# Reading side-chain swaps in a minibinder against a Nocardia blue copper protein

The target is a blue (type 1) copper domain-containing protein from Nocardia, possibly a single domain of it.

Target sequence: MTPGGPEPMPNMPGMSNVPRTPAAVAGPNAVAIDNFAFGPQTVTVRAGTTVTWTNRDEEPHTVVARDGSFHSPGMGTGATFSFTFAQPGTFAYFCSIHPFMHATVVVTP

Starting binder sequence: QNFFSEEFLERAIFYFALDLDYYLVKKNGIKARKLSPKAFEKYYEFFKENISDEEDLEKVFRESLKALGLSEEEIEEAWKEFMEKVKKQ

Predicted structure:
């Protein structure tokens, strides 16, 4: 298996070079970790959507669901973490290193 | 009980950040980092607004370590060592 991303992503890539703009690249299913904050603090997606976090801080961070449904490893600068939300609901999460950092994913049917 | 002096608060923040970084390294293999002035400022604002007494501090500390993957037994020991360090002169 040729590794493509952090999760089993079978698609071939061809394109990892989308134009980069600082801090503004997050799409509707993406969360940037920047300046000790999750942006956007609330993201809304439909069930079945994969959300991707990218750490843009020099400090390491984590993405940990308060209900235990997802738990990233420590994420150094530039690291990404993805999770696919199969069930509708409201999923509060935080950084386990920096408890003042918290956010929410709202998942609609 | 807002008995927290500025000196106590600064020690609490310092050791809180240091201990969490230690366990992040131990449990996740991420390199240790120094507590930056920006991170200290964020902790300071958070503690001033949300931490009124030792019970509040314990709750936040335990939640963070649990999320880092520590067992209840490990958390209990870490909390005792943390408070010992924070209360030292």

Nothing here comes from a binding measurement; every structure and every outcome is a computed prediction.

## Mutant 1: F16M and K38I

Would swapping in F16M and K38I make the binder better?

Prediction: Probably not; it looks far worse than the starting design, which remains our reference, the best design so far.

In the reference, binder F16 on helix 1 rests against target P99, while binder K38 on helix 2 hydrogen-bonds to target N35 and leans on target F36. An isoleucine side chain cannot make that bond, but the mutant has no reliable modelled placement, so we cannot single out either swap.

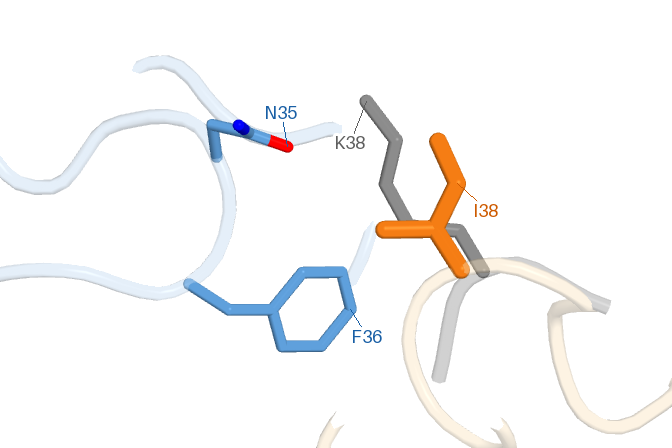
K38I beside target N35 and F36, with the old side chain gray, the new one orange and target residues blue. Throughout, dashed lines are the polar contacts of just the one model drawn; a bond that most other predictions lack is treated as absent in the text.

## Mutant 2: A32V and A67G

What is the expected binding outcome of A32V with A67G?

Prediction: Probably improved binding, and this mutant becomes the reference.

Binder loop residue A32 has no lasting contact, whereas the larger valine reaches target P60. On helix 3, A67 sits against target V64, F94 and S96 and makes a backbone hydrogen bond to target H71; glycine only grazes that region. Binder R33 also lets go of target P60, and binder L68 of target S96. The new nonpolar contact may outweigh these losses, though the swaps are not tested separately.

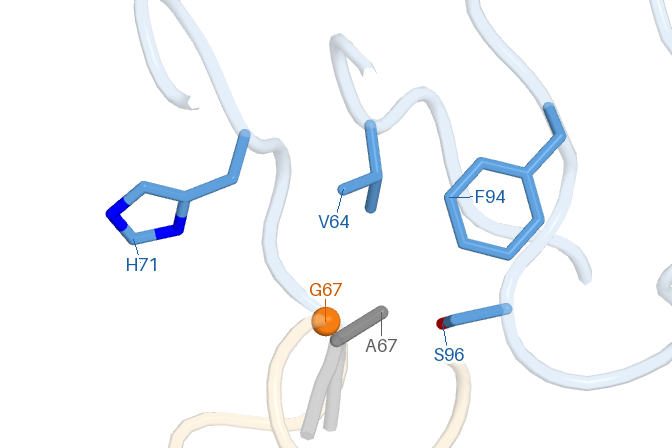
A67G with target V64, H71, F94 and S96.

## Mutant 3: S36N and K42A

Could you tell me whether S36N with K42A tends to improve or spoil predicted binding?

Prediction: The pair tends to spoil it badly, so we keep the reference.

In the binder's loop, S36 only brushes target E59; asparagine hydrogen-bonds to it and meets target F36. On helix 2, K42 lies across target F36 and F100, while alanine reaches only the latter. Lysine's long hydrocarbon stem can cover aromatic rings, and losing it may cost more than an exposed hydrogen bond returns.

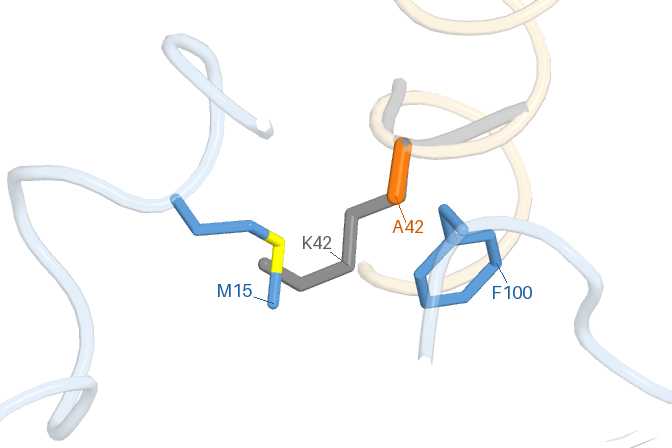
K42A near target M15 and F100, with the old binder laid onto the new pose.

## Mutant 4: K42L and F46I

Is modelled binding diminished in the mutant carrying K42L and F46I?

Prediction: Yes, greatly diminished. Neither swap is kept.

On the reference's helix 2, K42 touches target F36 and F100, and binder F46 covers target P99 and F100. Both replacements are hydrophobic, yet no dependable bound arrangement emerges. Perhaps this patch needs reach and shape that shorter, branched side chains lack.

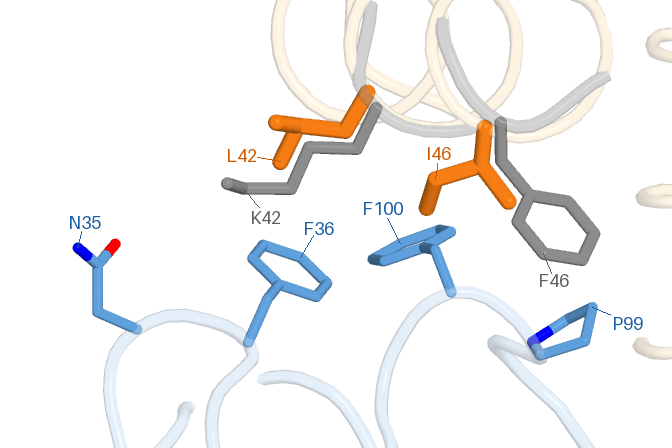
K42L and F46I near target N35, F36, P99 and F100, with the mutant laid onto the earlier pose.

## Mutant 5: F4L and I30M

Would F4L and I30M make the binder better?

Prediction: Probably, yes. Both swaps pass into the reference.

Binder loop position 4 has no persistent target contact either way. At loop position 30, methionine meets target P60, G74 and M75, just as isoleucine does. Its flexible, unbranched chain might settle there more comfortably, but the contacts themselves do not explain the gain.

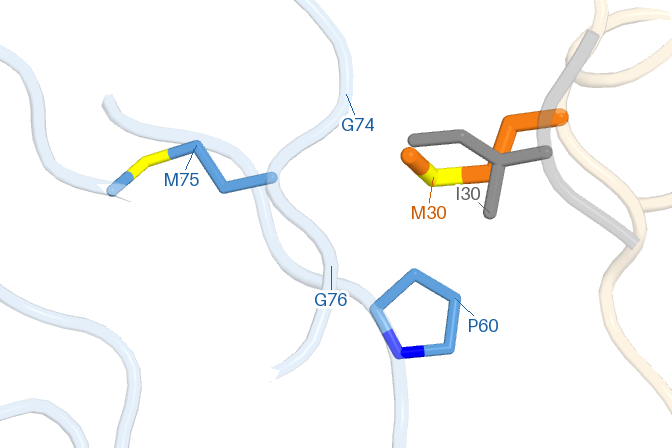
I30M with target P60, G74, M75 and G76.

## Mutant 6: F16L and K34P

What binding outcome should we expect from F16L with K34P?

Prediction: Probably diminished binding, so the reference stands.

Leucine at binder position 16 gives up phenylalanine's contact with target P99. In the binder's loop, K34 skims target E59, and proline loses even that. Proline also restricts the backbone and could bend the loop unfavorably, so either swap might be responsible.

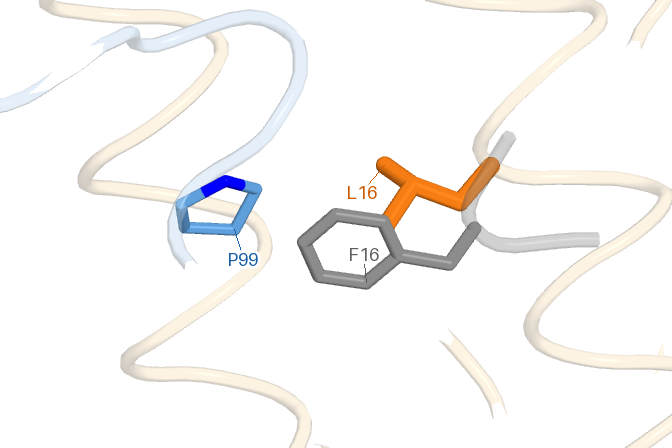
F16L beside target P99.

## Mutant 7: F46Y and G69N

Can you say whether F46Y with G69N tends to improve or spoil predicted binding?

Prediction: It seems to do neither, and the reference is unchanged.

Tyrosine at binder position 46 covers target P99 and F100 as phenylalanine does. Binder loop position 69 only grazes target H71 before and after, while binder G67 gains a backbone hydrogen bond to target S96. Keeping the six-membered ring plausibly preserves the fit, with no evident benefit from the hydroxyl.

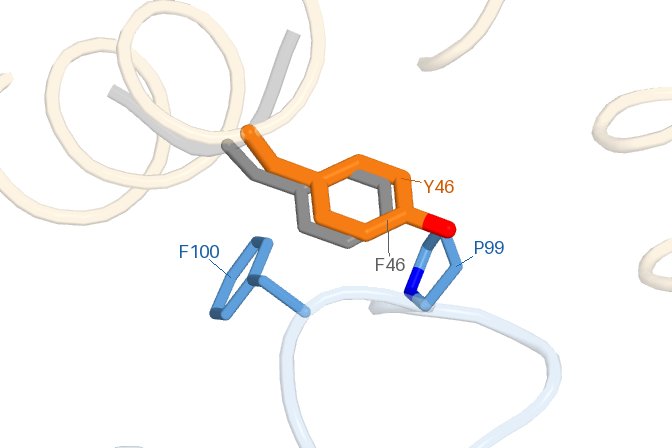
F46Y with target P99 and F100.

## Mutant 8: L20N and M30Y

Is computed binding diminished in the mutant with L20N and M30Y?

Prediction: Yes, diminished. We leave both swaps behind.

Binder M30 touches target P60, G74 and M75. Tyrosine trades the last for target G76 and hydrogen-bonds to the backbone of target G74 and G76; binder L68 also picks up target I97. On helix 1, position 20 still meets target I97, but with a polar amide replacing leucine. That mismatch may outweigh the new bonds, although tyrosine could carry its own cost.

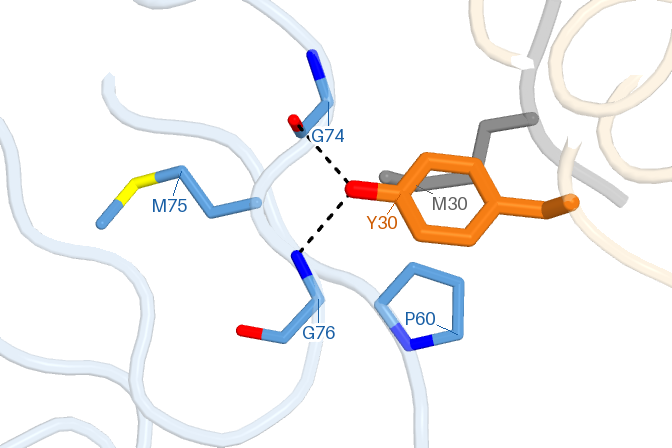
M30Y with target P60, G74, M75 and G76.

## Mutant 9: F46Y, L68K and G69S

Would F46Y, L68K and G69S make the binder better?

Prediction: Probably not; it looks much worse, and the reference holds.

This mutant cannot be placed on the target with confidence. In the reference, binder F46 covers target P99 and F100, L68 on helix 3 rests on target S96, and binder G69 brushes target H71. Since mutant 7 tolerates both F46Y and a replacement for G69, suspicion falls on L68K, which puts a charge where leucine packs.

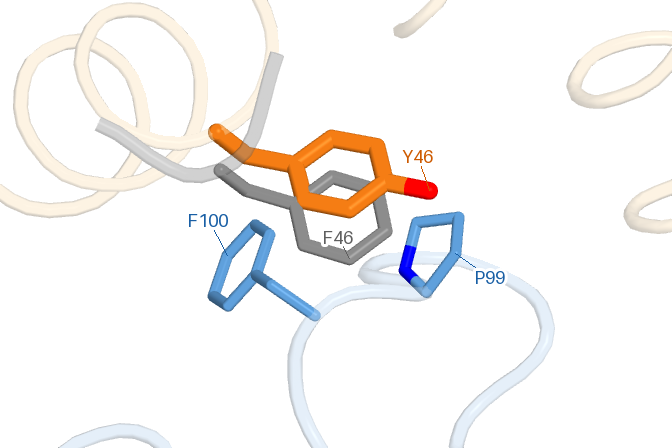
F46Y beside target P99 and F100.

## Mutant 10: L20F and A39S

What is the expected binding outcome of L20F with A39S?

Prediction: Probably sharply diminished binding. Neither swap goes forward.

Binder L20 touches target I97, and phenylalanine extends that contact to target S96. On helix 2, position 39 meets target F36 as either alanine or serine. These contacts alone do not explain the drop. The ring may crowd its site, or serine's hydroxyl may sit poorly against a nonpolar face.

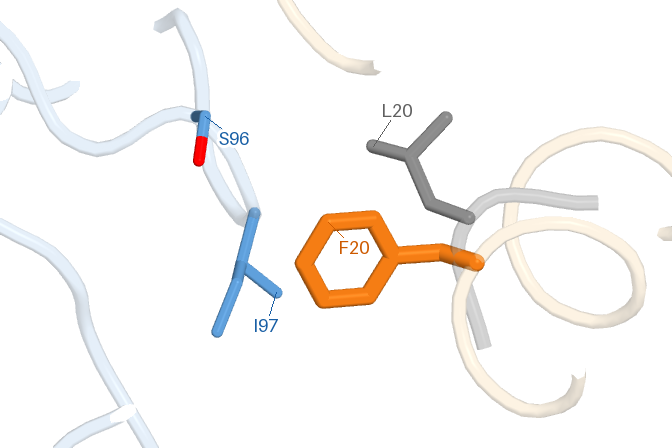
L20F with target S96 and I97.

## Mutant 11: R33G and A39V

Would you tell me whether R33G with A39V tends to improve or spoil modelled binding?

Prediction: It tends to improve it, and both swaps join the reference.

Binder loop position 33 has no stable contact before or after. At binder position 39, alanine touches target F36, whereas valine spans target F36 and F100. Binder V32 also gains target I97. A slightly larger nonpolar group plausibly fills the space beside those rings, though glycine may contribute by freeing the loop.

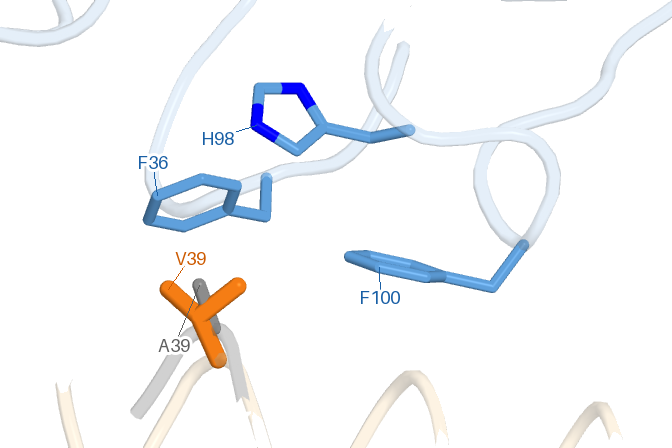
A39V with target F36, H98 and F100.

## Mutant 12: Y43L and L68W

Is predicted binding diminished when the binder carries Y43L and L68W?

Prediction: Yes, severely. We stay with the reference.

Y43 on helix 2 lies against target H98, P99 and F100 and hydrogen-bonds to the backbone of target I97; leucine retains only target P99 and F100. Tryptophan at binder position 68 keeps leucine's contact with target S96, adds hydrogen bonding to it and reaches target I97. But the binder shifts: its L24 leaves target P60, and its S64 loses a bond to the backbone of target S96. Local gains may come at the expense of the overall fit.

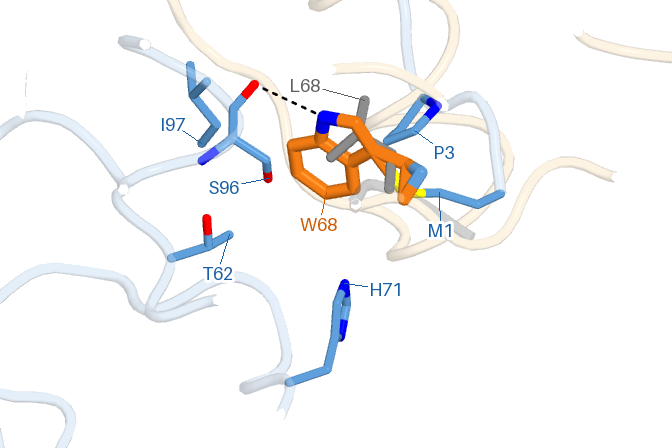
L68W near target T62, H71, S96 and I97, with the old binder laid onto the new pose.

## Mutant 13: K38F, F46I and S64N

Would K38F, F46I and S64N make the binder better?

Prediction: Probably not; it looks far worse, and none is kept.

Binder position 38 exchanges its hydrogen bond to target N35 for contact with target F36. Isoleucine at 46 keeps target F100 but loses target P99. On helix 3, asparagine at 64 touches target S96 and P99 without serine's bond to the target backbone. Binder G67 gains a backbone bond to target S96, but binder K42 and Y43 lose target F36 and H98, respectively. Several losses probably add up.

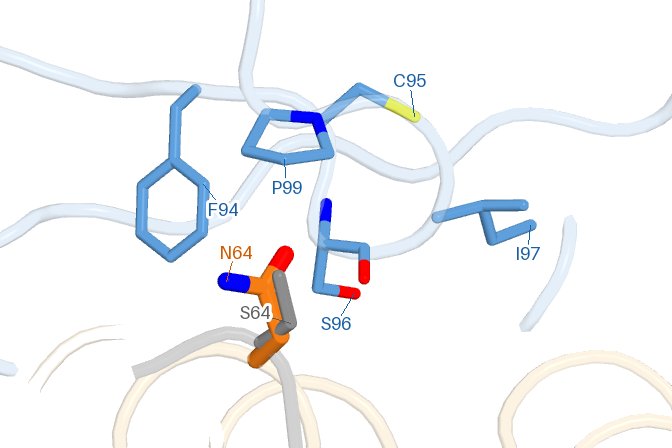
S64N with target F94, C95, S96, I97 and P99.

## Mutant 14: L20P, L24P and F46I

What binding outcome do you expect from L20P, L24P and F46I?

Prediction: Probably greatly diminished binding, leaving the reference in place.

In the reference, both leucines meet target I97, binder L24 also meets target P60, and binder F46 covers target P99 and F100. The mutant yields no trustworthy complex. Proline lacks the backbone amide hydrogen that a helix relies on, so these swaps may disrupt helix 1, while F46I removes a contacting ring.

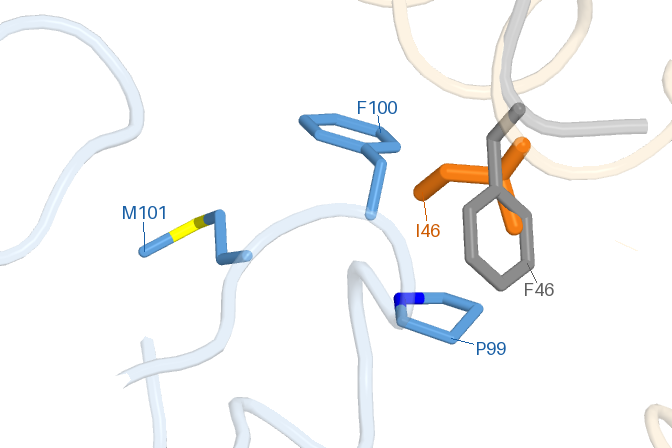
F46I near target P99, F100 and M101, with the mutant laid onto the earlier pose.

## Mutant 15: F16H and V32E

Could you tell me whether F16H with V32E tends to improve or spoil computed binding?

Prediction: It tends to spoil it, so neither swap stays.

Binder F16 touches target P99 and binder V32 touches target I97; neither replacement holds a contact. The binder moves, taking its L20 and L24 off target I97. Its M30 leaves target G74 for target E58 and E59, and its N28 meets target P60. Charged glutamate is plausibly a poor neighbor for this nonpolar patch, though histidine may contribute.

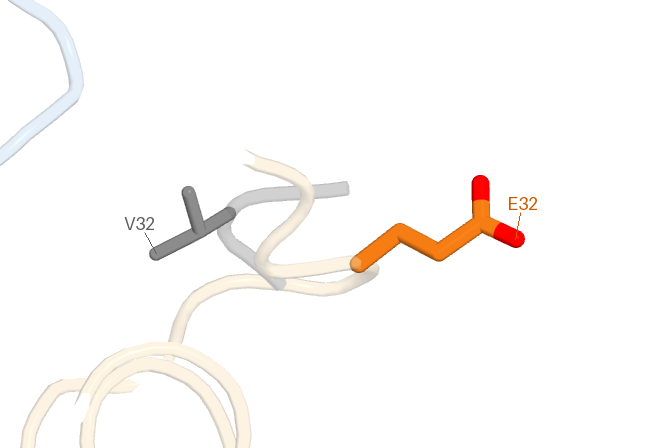
V32E with the old binder laid onto the new pose and no target residue near enough to draw.

## Mutant 16: F16L, L24F and Y43F

Is modelled binding diminished in the mutant with F16L, L24F and Y43F?

Prediction: No; it is enhanced, and all three swaps enter the reference.

On helix 1, phenylalanine at 24 keeps leucine's contacts with target P60 and I97 and adds target G74. Binder N28 now hydrogen-bonds to that glycine's backbone, and binder L68 reaches target I97. Meanwhile, F16L loses target P99. Y43F retains target P99 and F100 but gives up target H98 and the bond to target I97. Those interactions seem dispensable here; L24F is a plausible source of the gain, but is not tested alone.

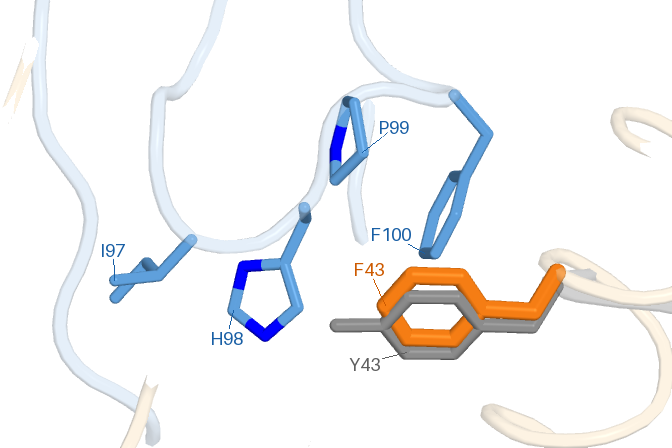
Y43F with target I97, H98, P99 and F100.

## Mutant 17: V32A and F46H

Would V32A and F46H make the binder better?

Prediction: Probably not; it looks worse. The reference remains.

Binder V32 rests on target I97, while alanine merely skims target E59, P60 and I97. Histidine at binder position 46 keeps target F100 but loses target P99. Each swap thins the nonpolar contact, and histidine's smaller, more polar ring may be a poor substitute for phenylalanine's.

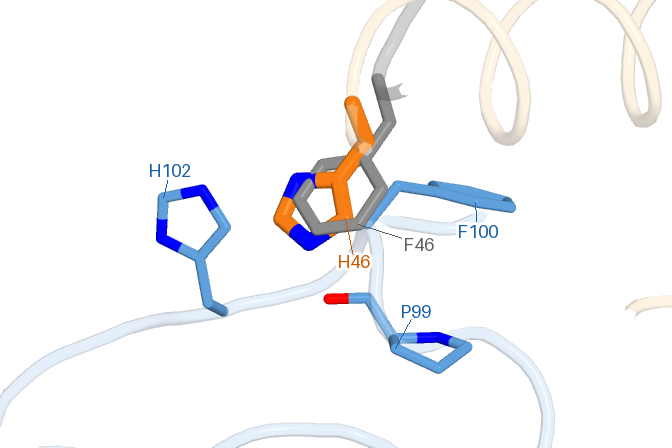
F46H with target P99, F100 and H102.

## Mutant 18: Y44L and F46H

What is the expected binding outcome of Y44L with F46H?

Prediction: Probably much diminished binding, and neither swap is adopted.

Histidine again keeps target F100 and loses target P99. Binder L20 gains target P99 and binder F43 gains target H98, while binder L68 leaves target I97. Position 44 on helix 2 has no sustained target contact either way. The steeper fall than in mutant 17 suggests that Y44 supports the binder's own fold, which these contacts cannot confirm.

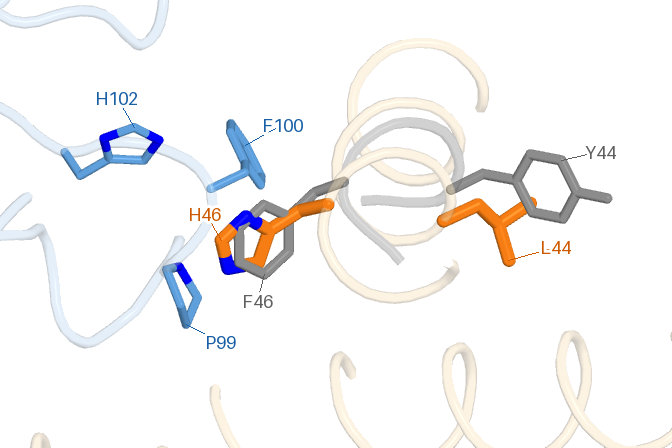
F46H and Y44L with target P99, F100 and H102.

## What does this target want from a binder?

The best design overall is mutant 16, predicted to be far better than the start, with a confidently modelled interface. It carries F4L, F16L, L24F, I30M, A32V, R33G, A39V, Y43F and A67G.

Final binder sequence: QNFLSEEFLERAIFYLALDLDYYFVKKNGMKVGKLSPKVFEKFYEFFKENISDEEDLEKVFRESLKGLGLSEEEIEEAWKEFMEKVKKQ

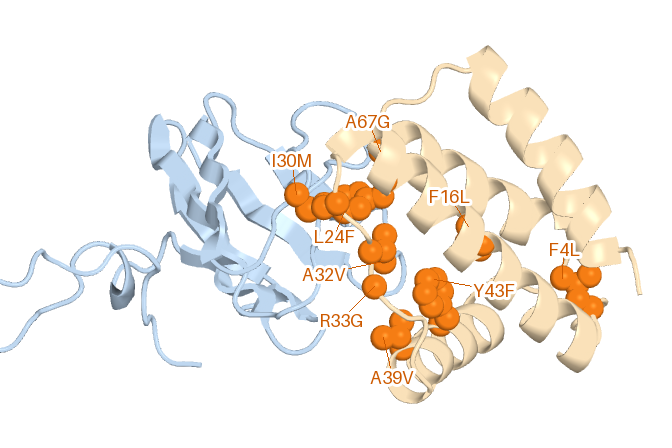
The whole final complex, with the target pale blue, the binder pale orange and side chains that differ from the start as orange spheres.

The predictions favor nonpolar cover over the target's loops. Around target P60, G74 and I97, they favor a binder with leucine at 20, phenylalanine at 24, flexible methionine at 30 and valine at 32. Over target F36, P99 and F100, they favor compact valine at 39, long-stemmed lysine at 42 and six-membered aromatic rings at 43 and 46. Binder V60 adds contact with target P99, and binder L68 with target S96 and I97.

Polar contacts complete the modelled interface. Binder K38 hydrogen-bonds to target N35, binder N28 and S64 bond to the backbones of target G74 and S96, respectively, and binder E63 forms a salt bridge with target R66.

Because the swaps come in groups, advice on any single position is an inference. The predictions disfavor binders with polar or charged groups at 20, 32, 39 or 68, added bulk at 20 or 68, shorter side chains at 42, or prolines in helix 1. They also disfavor those that replace K38 or S64, or put leucine at 43 or 44, or isoleucine or histidine at 46. Above all, they favor preserving the nonpolar fit over adding hydrogen bonds at its expense.